Side-chain swaps in a minibinder against Burkholderia MotB

The target was MotB, a flagellar motor protein from Burkholderia, in a sequence that may represent a single domain. Its site comprised the edge of a β-strand, the loop leading into it and the neighbouring helices. All structures were computed, and every statement about binding is a prediction drawn from a modelled interface, not a measurement.

Target sequence: MMATIGRTIAASVPGAYVQVVGYTDNVPAGAISRGNNQALSEARAREVARIFAAAGVPMQNISATGQGDADPLADNGTAPGRSRNRRVEVTVSN

Starting design, 66 residues: DDDEEERRMIVRFPNGLVIRATRTKKDGKVRFTVTFELPGNDDEAMKFIEEAVTEMARMLRAFANQ

Predicted complex (target, then binder):
Amino acid sequence: MMATIGRTIAASVPGAYVQVVGYTDNVPAGAISRGNNQALSEARAREVARIFAAAGVPMQNISATGQGDADPLADNGTAPGRSRNRRVEVTVSN
Amino acid sequence: DDDEEERRMIVRFPNGLVIRATRTKKDGKVRFTVTFELPGNDDEAMKFIEEAVTEMARMLRAFANQ
Repeated sequence: MMATIGRTIAASVPGAYVQVVGYTDNVPAGAISRGNNQALSEARAREVARIFAAAGVPMQNISATGQGDADPLADNGTAPGRSRNRRVEVTVSN
Repeated sequence: DDDEEERRMIVRFPNGLVIRATRTKKDGKVRFTVTFELPGNDDEAMKFIEEAVTEMARMLRAFANQ
């Protein structure tokens, strides 16, 4: 139920702003050569943002950006590190 | 303890998706930081993203209810 998600956010953080930032590890996304990790990170962020919008968060209170393989949290040379870098970060605040 | 409280929750899905949520309250302002860690660069992880966002909402509600 999409209304439940929006109601929960409004009750927990009145006037909430939702910031969505997508990231990848440094491995190219499949065989597609155009906009590989940047495009993937942007698509992931937009998909999450659409879910919040469908849940009733006003579009002007949602931002969605992709950062590609920037700002790694951990070593891209290891599988555990890449797993930490493949992420979408959501900040709900006001 | 308690002047500035931080609460954390982690939920692991069978497909390897991990949700990590942190609630920070400072000066009357509440901030939730939620990270969805994905198991790969494939589309299957994103198939469960609606479920993950729903679970995130339940985690936020749990934080608010004490």

In the starting model, the binder's third strand paired with the target strand running from Val88 to Val92. The following binder loop met target Arg44 and Arg86, and the binder's helix covered target Ile5, Val48, Ile51 and Phe52. Each variant was made from, and compared with, the best design so far, here called the working design.

The first variant carried Arg61Asn, in the binder's helix, where arginine had only grazed target Thr8. It was predicted to bind about as strongly as the working design and was not kept. Asparagine lightly touched target Thr8 and Ser12, apparently exchanging one marginal contact for another.

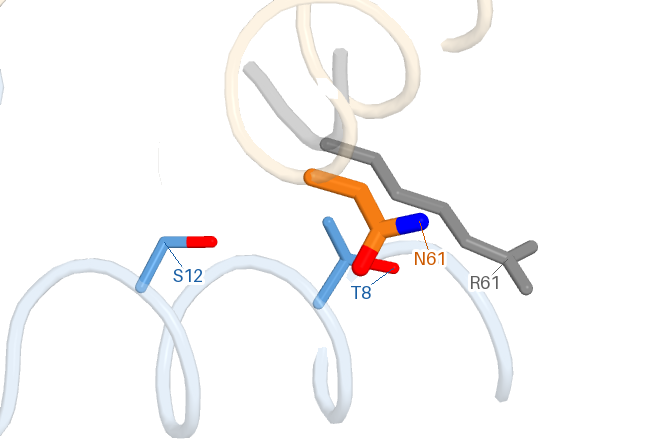
Arg61Asn near target Thr8 and Ser12, with the old side chain gray, the new one orange and target residues blue. Each close-up shows one of several predicted models, with close polar atoms joined by dashes; the text follows the consensus of the predictions, so the two can differ.

Leu38Glu and Thr54Phe came together. In the binder's loop, Leu38 had rested against target Arg44 and Arg86, while helical Thr54 had brushed target Ile5. With both swaps, modelled binding was far looser. Glu38 kept a backbone hydrogen bond to Arg86 but lost the packing, and Phe54 reached target Met1. This variant could not apportion the loss between them.

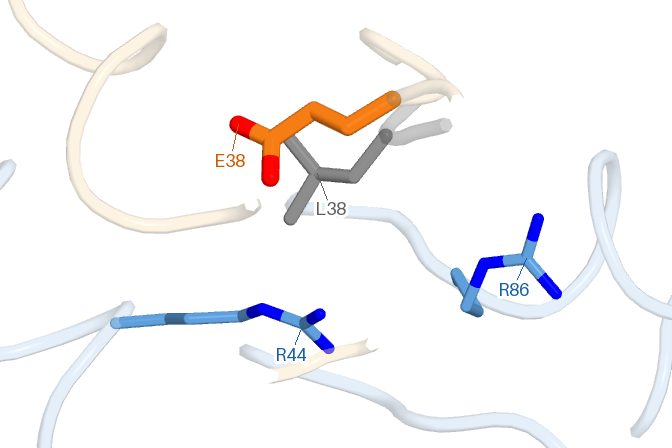
Leu38Glu with target Arg44 and Arg86.

Phe36Ile was combined with Leu60Lys. Phe36, on the pairing strand, had lain against target Val90, and helical Leu60 had skimmed target Thr8, Ile9 and Ser12. Predicted binding was weaker than that of the working design. Ile36 held its backbone bond to target Val88 but no longer packed against Val90, and Lys60 made only faint contacts. Losing the ring was a plausible cause, though neither swap was isolated.

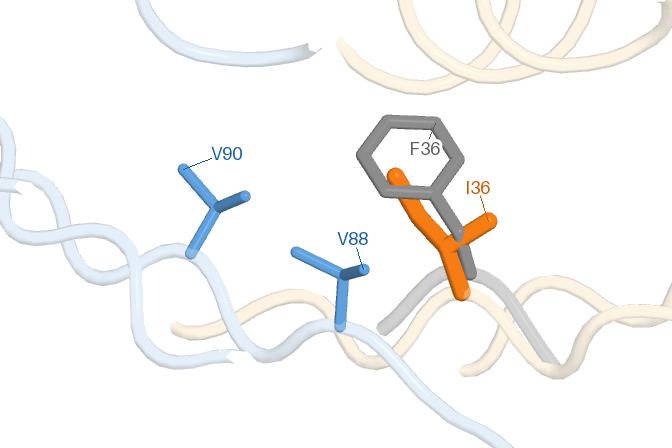
Phe36Ile with target Val88 and Val90.

Met46Phe altered a helix residue that had leaned on target Arg44 and Glu47. The swap left computed binding essentially unmoved, so methionine stayed. The ring kept both contacts and added target Val48, suggesting room for more bulk but little reward for it.

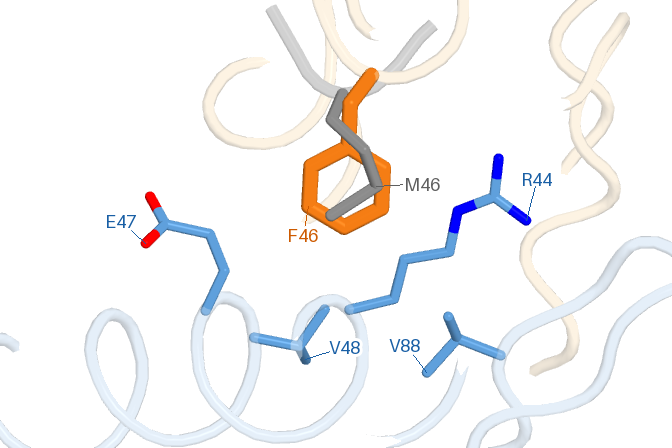
Met46Phe with target Arg44, Glu47, Val48 and Val88.

Leu60Glu replaced the leucine lying loosely beside target Thr8, Ile9 and Ser12. This variant was expected to bind about as well as the working design and was set aside. Glutamate packed against Thr8 and Ser12 and hydrogen-bonded to the latter, but binder Phe32 lost its packing with target Ser12 and Val13, perhaps cancelling the gain.

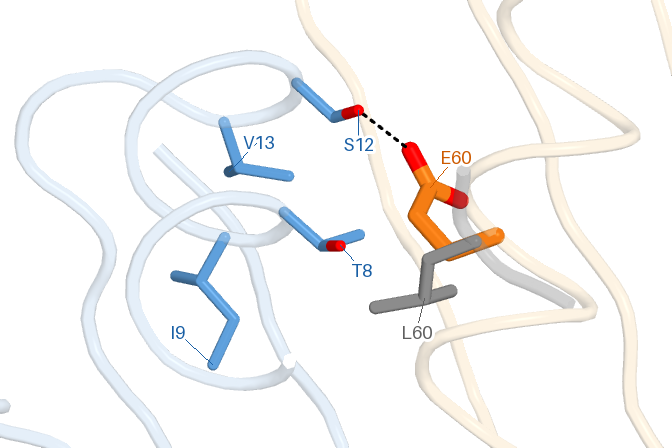
Leu60Glu with target Thr8, Ile9, Ser12 and Val13.

Val30Arg was paired with Leu60Asn. Val30, on the pairing strand, had lightly touched target Ser12, Val13 and Val92 through Asn94, and Leu60 also bordered Ser12. Once both swaps were made, the binder was predicted to hold far more loosely. Arg30 merely grazed target Ser93, and Asn60 target Ser12. Since position 60 had tolerated glutamate, the long, charged arginine was the likelier cause, but it was not tested alone.

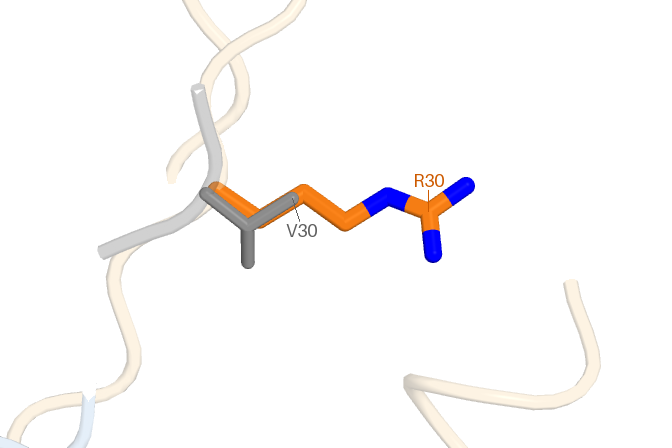
Val30Arg, with the old binder laid onto the new pose and no target residue near enough to draw.

Leu38Glu was then made alone, again removing the leucine from target Arg44 and Arg86. Its predicted binding was far weaker than the working design's. Glutamate formed a salt bridge with Arg44 but gave up the packing and one hydrogen bond with Arg86. An exposed charge pair evidently could not replace leucine's nonpolar fit along the arginine side chains.

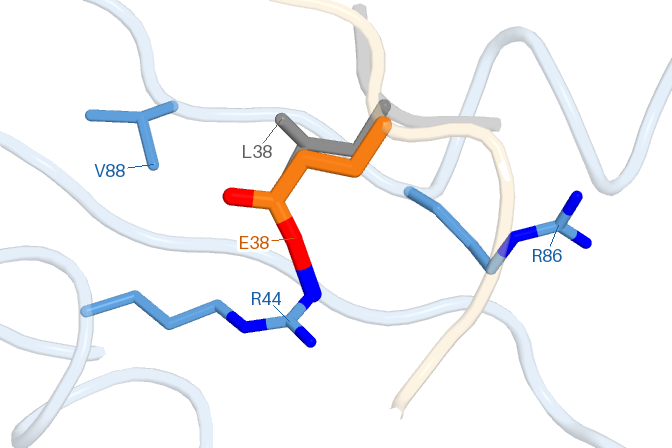
Leu38Glu with target Arg44, Arg86 and Val88.

Phe32Tyr changed a strand residue that had packed against target Ser12 and Val13 and bonded through its backbone to target Val92. The swap improved predicted binding and entered the working design. Tyrosine made the same contacts, so these did not explain the gain, although a hydroxyl may suit a partly polar edge.

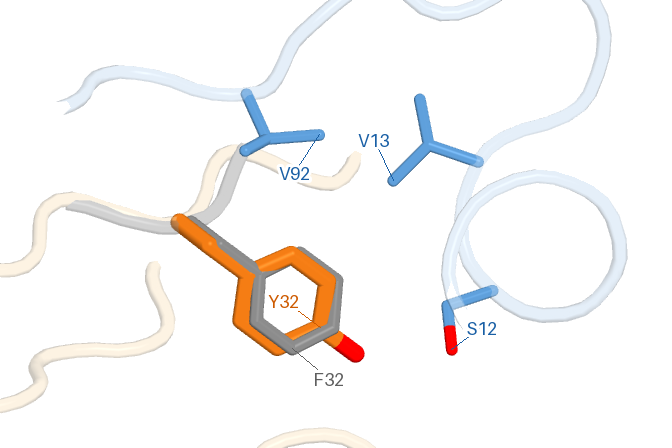
Phe32Tyr with target Ser12, Val13 and Val92.

Met56Thr was evaluated in the helix, where methionine had reached target Phe52. This binder was predicted to bind more weakly than the working design. Threonine made no lasting target contact, probably because a short, β-branched side chain could not match methionine's reach.

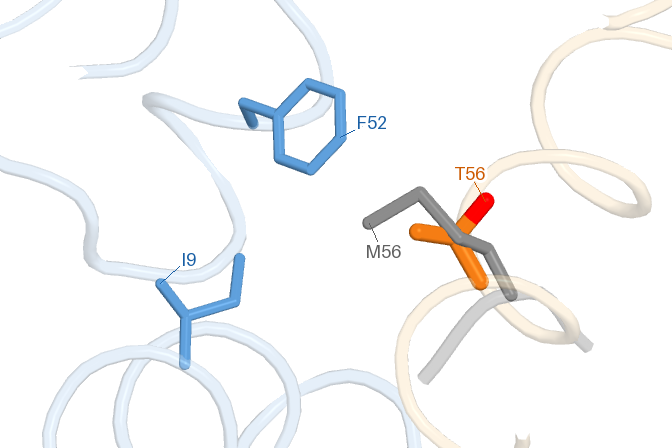
Met56Thr with target Ile9 and Phe52.

Thr35Val affected a strand residue that, in the working design, only brushed target Val88 and Glu89. With valine in place, modelled binding was much as before, and threonine was retained. Valine packed against target Arg87 and Glu89, charged neighbours that may offer little to a small nonpolar group.

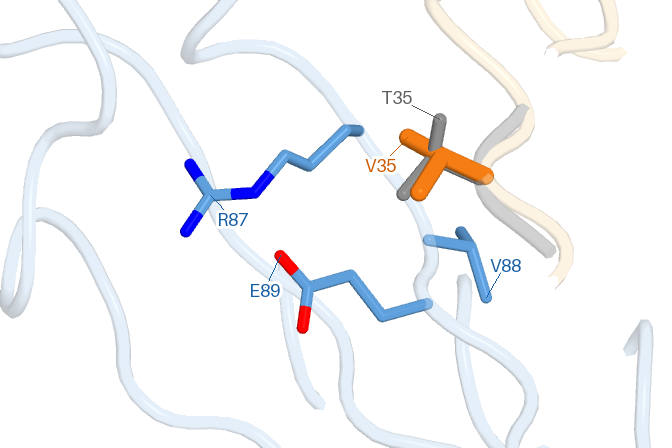
Thr35Val with target Arg87, Val88 and Glu89.

Ile49Leu reshaped a helix residue that had sat against target Val48 and Ile51. Computed binding was stronger than that of the working design, and the swap was carried forward. Leucine packed against target Glu47 and Val48, while binder Phe36 also gained Val48, and binder Asn41 and Asp43 reached target Thr24 and Ile32, respectively. Moving the side-chain branch outward may have let helix and strand settle better together.

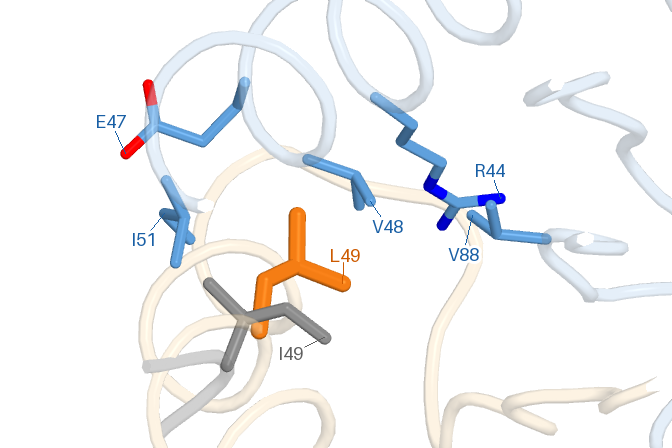
Ile49Leu with target Arg44, Glu47, Val48, Ile51 and Val88.

Phe36Tyr added a hydroxyl to the ring now nestled among target Val48, Val88 and Val90. The swap severely impaired predicted binding. Tyrosine kept the backbone bond and two of the valines but lost Val48. Unlike position 32, this position lay in a nonpolar pocket, where burying a hydroxyl was probably costly.

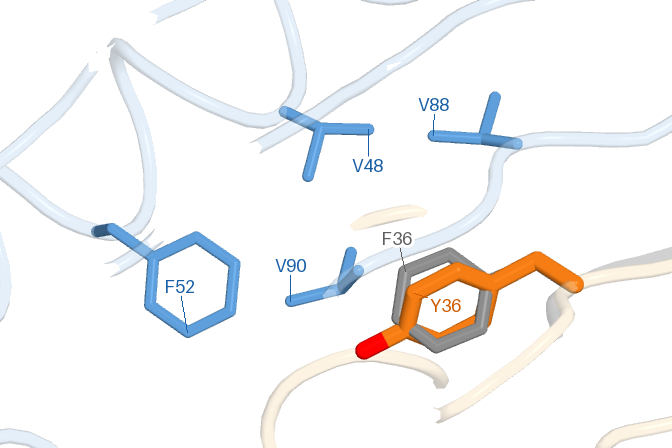
Phe36Tyr with target Val48, Phe52, Val88 and Val90.

Gly40Glu and Phe48Ala were evaluated together. The binder's loop glycine had made a backbone hydrogen bond to target Arg44, whereas its helical Phe48 had no persistent target contact. This variant was predicted to bind more strongly and became the working design. Glu40 packed against target Arg86, and Ala48 stayed off the interface. Binder Asp42 gained packing with target Leu40 and a salt bridge to Arg44, while binder Asn41 lost contacts. The loop seemed to have resettled against the arginines, but neither swap could be credited alone.

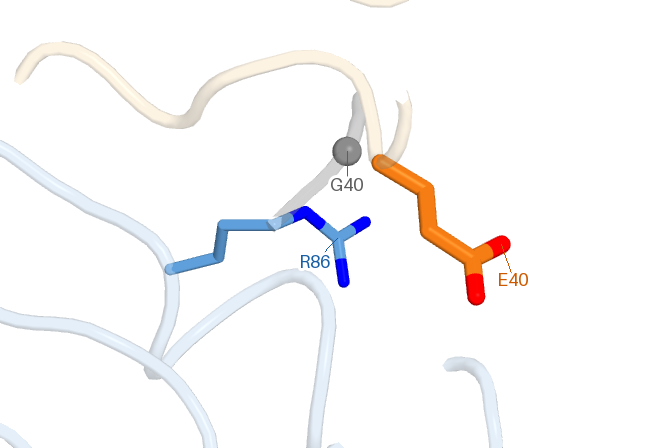
Gly40Glu with target Arg86.

Val34Phe enlarged a strand residue whose backbone bonded to target Val90. After the swap, the binder was expected to hold about as before, so valine stayed. The ring added no packing of its own and the bond persisted, suggesting that this position worked mainly through its backbone.

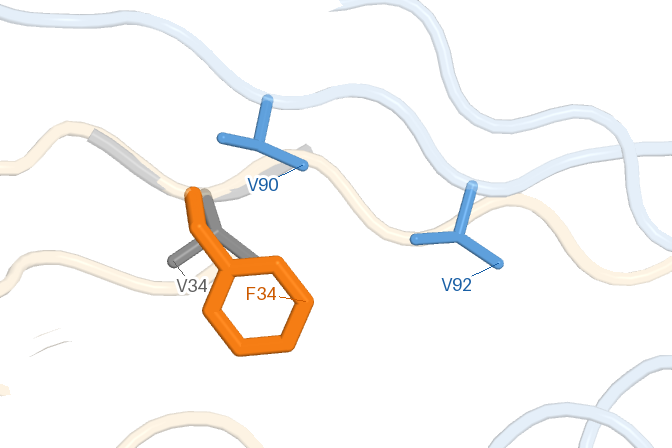
Val34Phe with target Val90 and Val92.

Met56Ile replaced the methionine that by now touched both target Phe52 and Val90. Predicted binding was weaker than the working design's. Isoleucine kept both partners, so its own contacts did not account for the loss. Like threonine, however, it is β-branched, and may have fitted this helical position less well than flexible methionine.

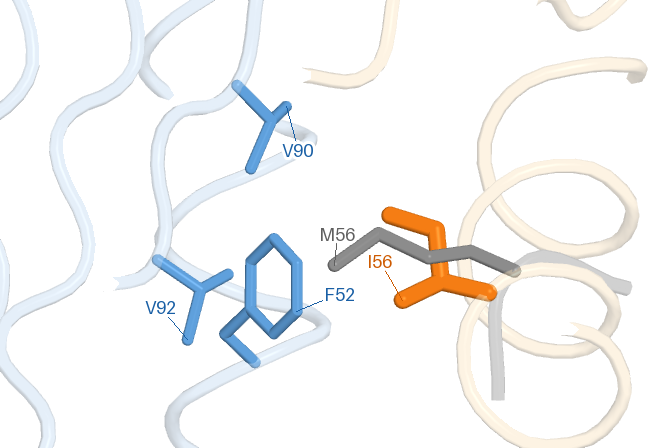
Met56Ile with target Phe52, Val90 and Val92.

Phe36Asp exchanged the ring among target Val48, Val88 and Val90 for a short acid. It greatly weakened predicted binding, and the binder could not be placed on the target with confidence. Its contacts were therefore unknown, but a charge in that nonpolar pocket was the likely problem.

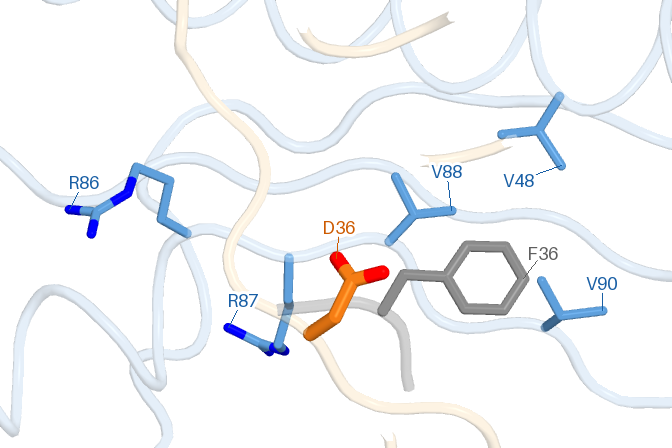
Phe36Asp laid onto the earlier design's pose, with target Val48, Val88 and Val90 among the residues drawn.

Arg61Glu reversed the charge of a helix residue that now packed against and hydrogen-bonded to target Thr8. This binder was predicted to bind about as strongly as the working design and was not adopted. Glutamate reproduced both interactions, implying that charge mattered little here.

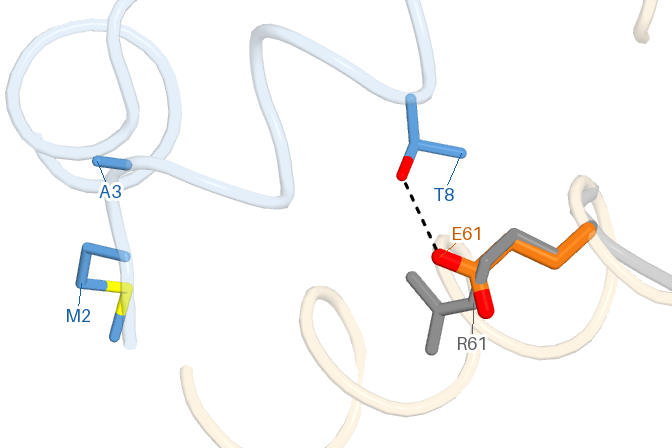
Arg61Glu with target Met2, Ala3 and Thr8.

The best design overall carried Phe32Tyr, Gly40Glu, Phe48Ala and Ile49Leu. It was predicted to bind far more strongly than the starting design, and its interface was modelled with confidence.

Final design: DDDEEERRMIVRFPNGLVIRATRTKKDGKVRYTVTFELPENDDEAMKALEEAVTEMARMLRAFANQ

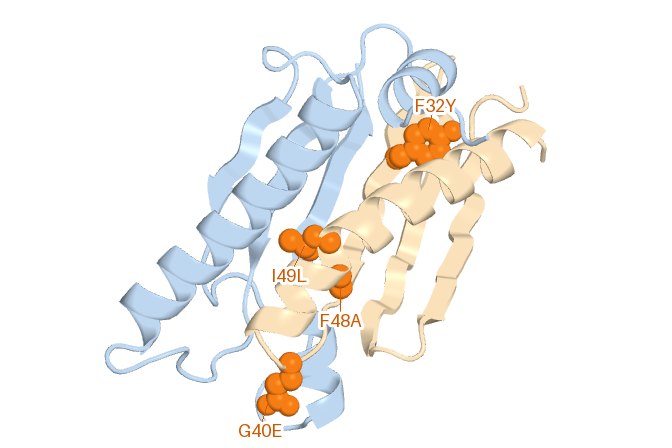
The final complex, with the target pale blue, the binder pale orange and side chains that differ from the start as orange spheres.

Taken together, the predictions favored a binder whose backbone at positions 32, 34, 36 and 38 paired with target Val92, Val90, Val88 and Arg86. Among side chains, they favored phenylalanine at 36 in the valine pocket, leucine at 38 beside the arginines, and tyrosine at 32 against target Ser12 and Val13. On the binder's helix, Leu49 and Met56 were preferred to β-branched alternatives, with the unchanged Val53 and Ala57 completing the nonpolar face. Acidic binder residues at 37, 40 and 42 lay beside target Arg84, Arg86 and Arg44, though their separate contributions were untested.

The predictions disfavored a hydroxyl or charge at 36, glutamate at 38, β-branching at 56 and, less certainly, isoleucine at 36 and arginine at 30. Single swaps at 34, 35, 46, 60 and 61 made little difference to predicted binding, even when they added contacts.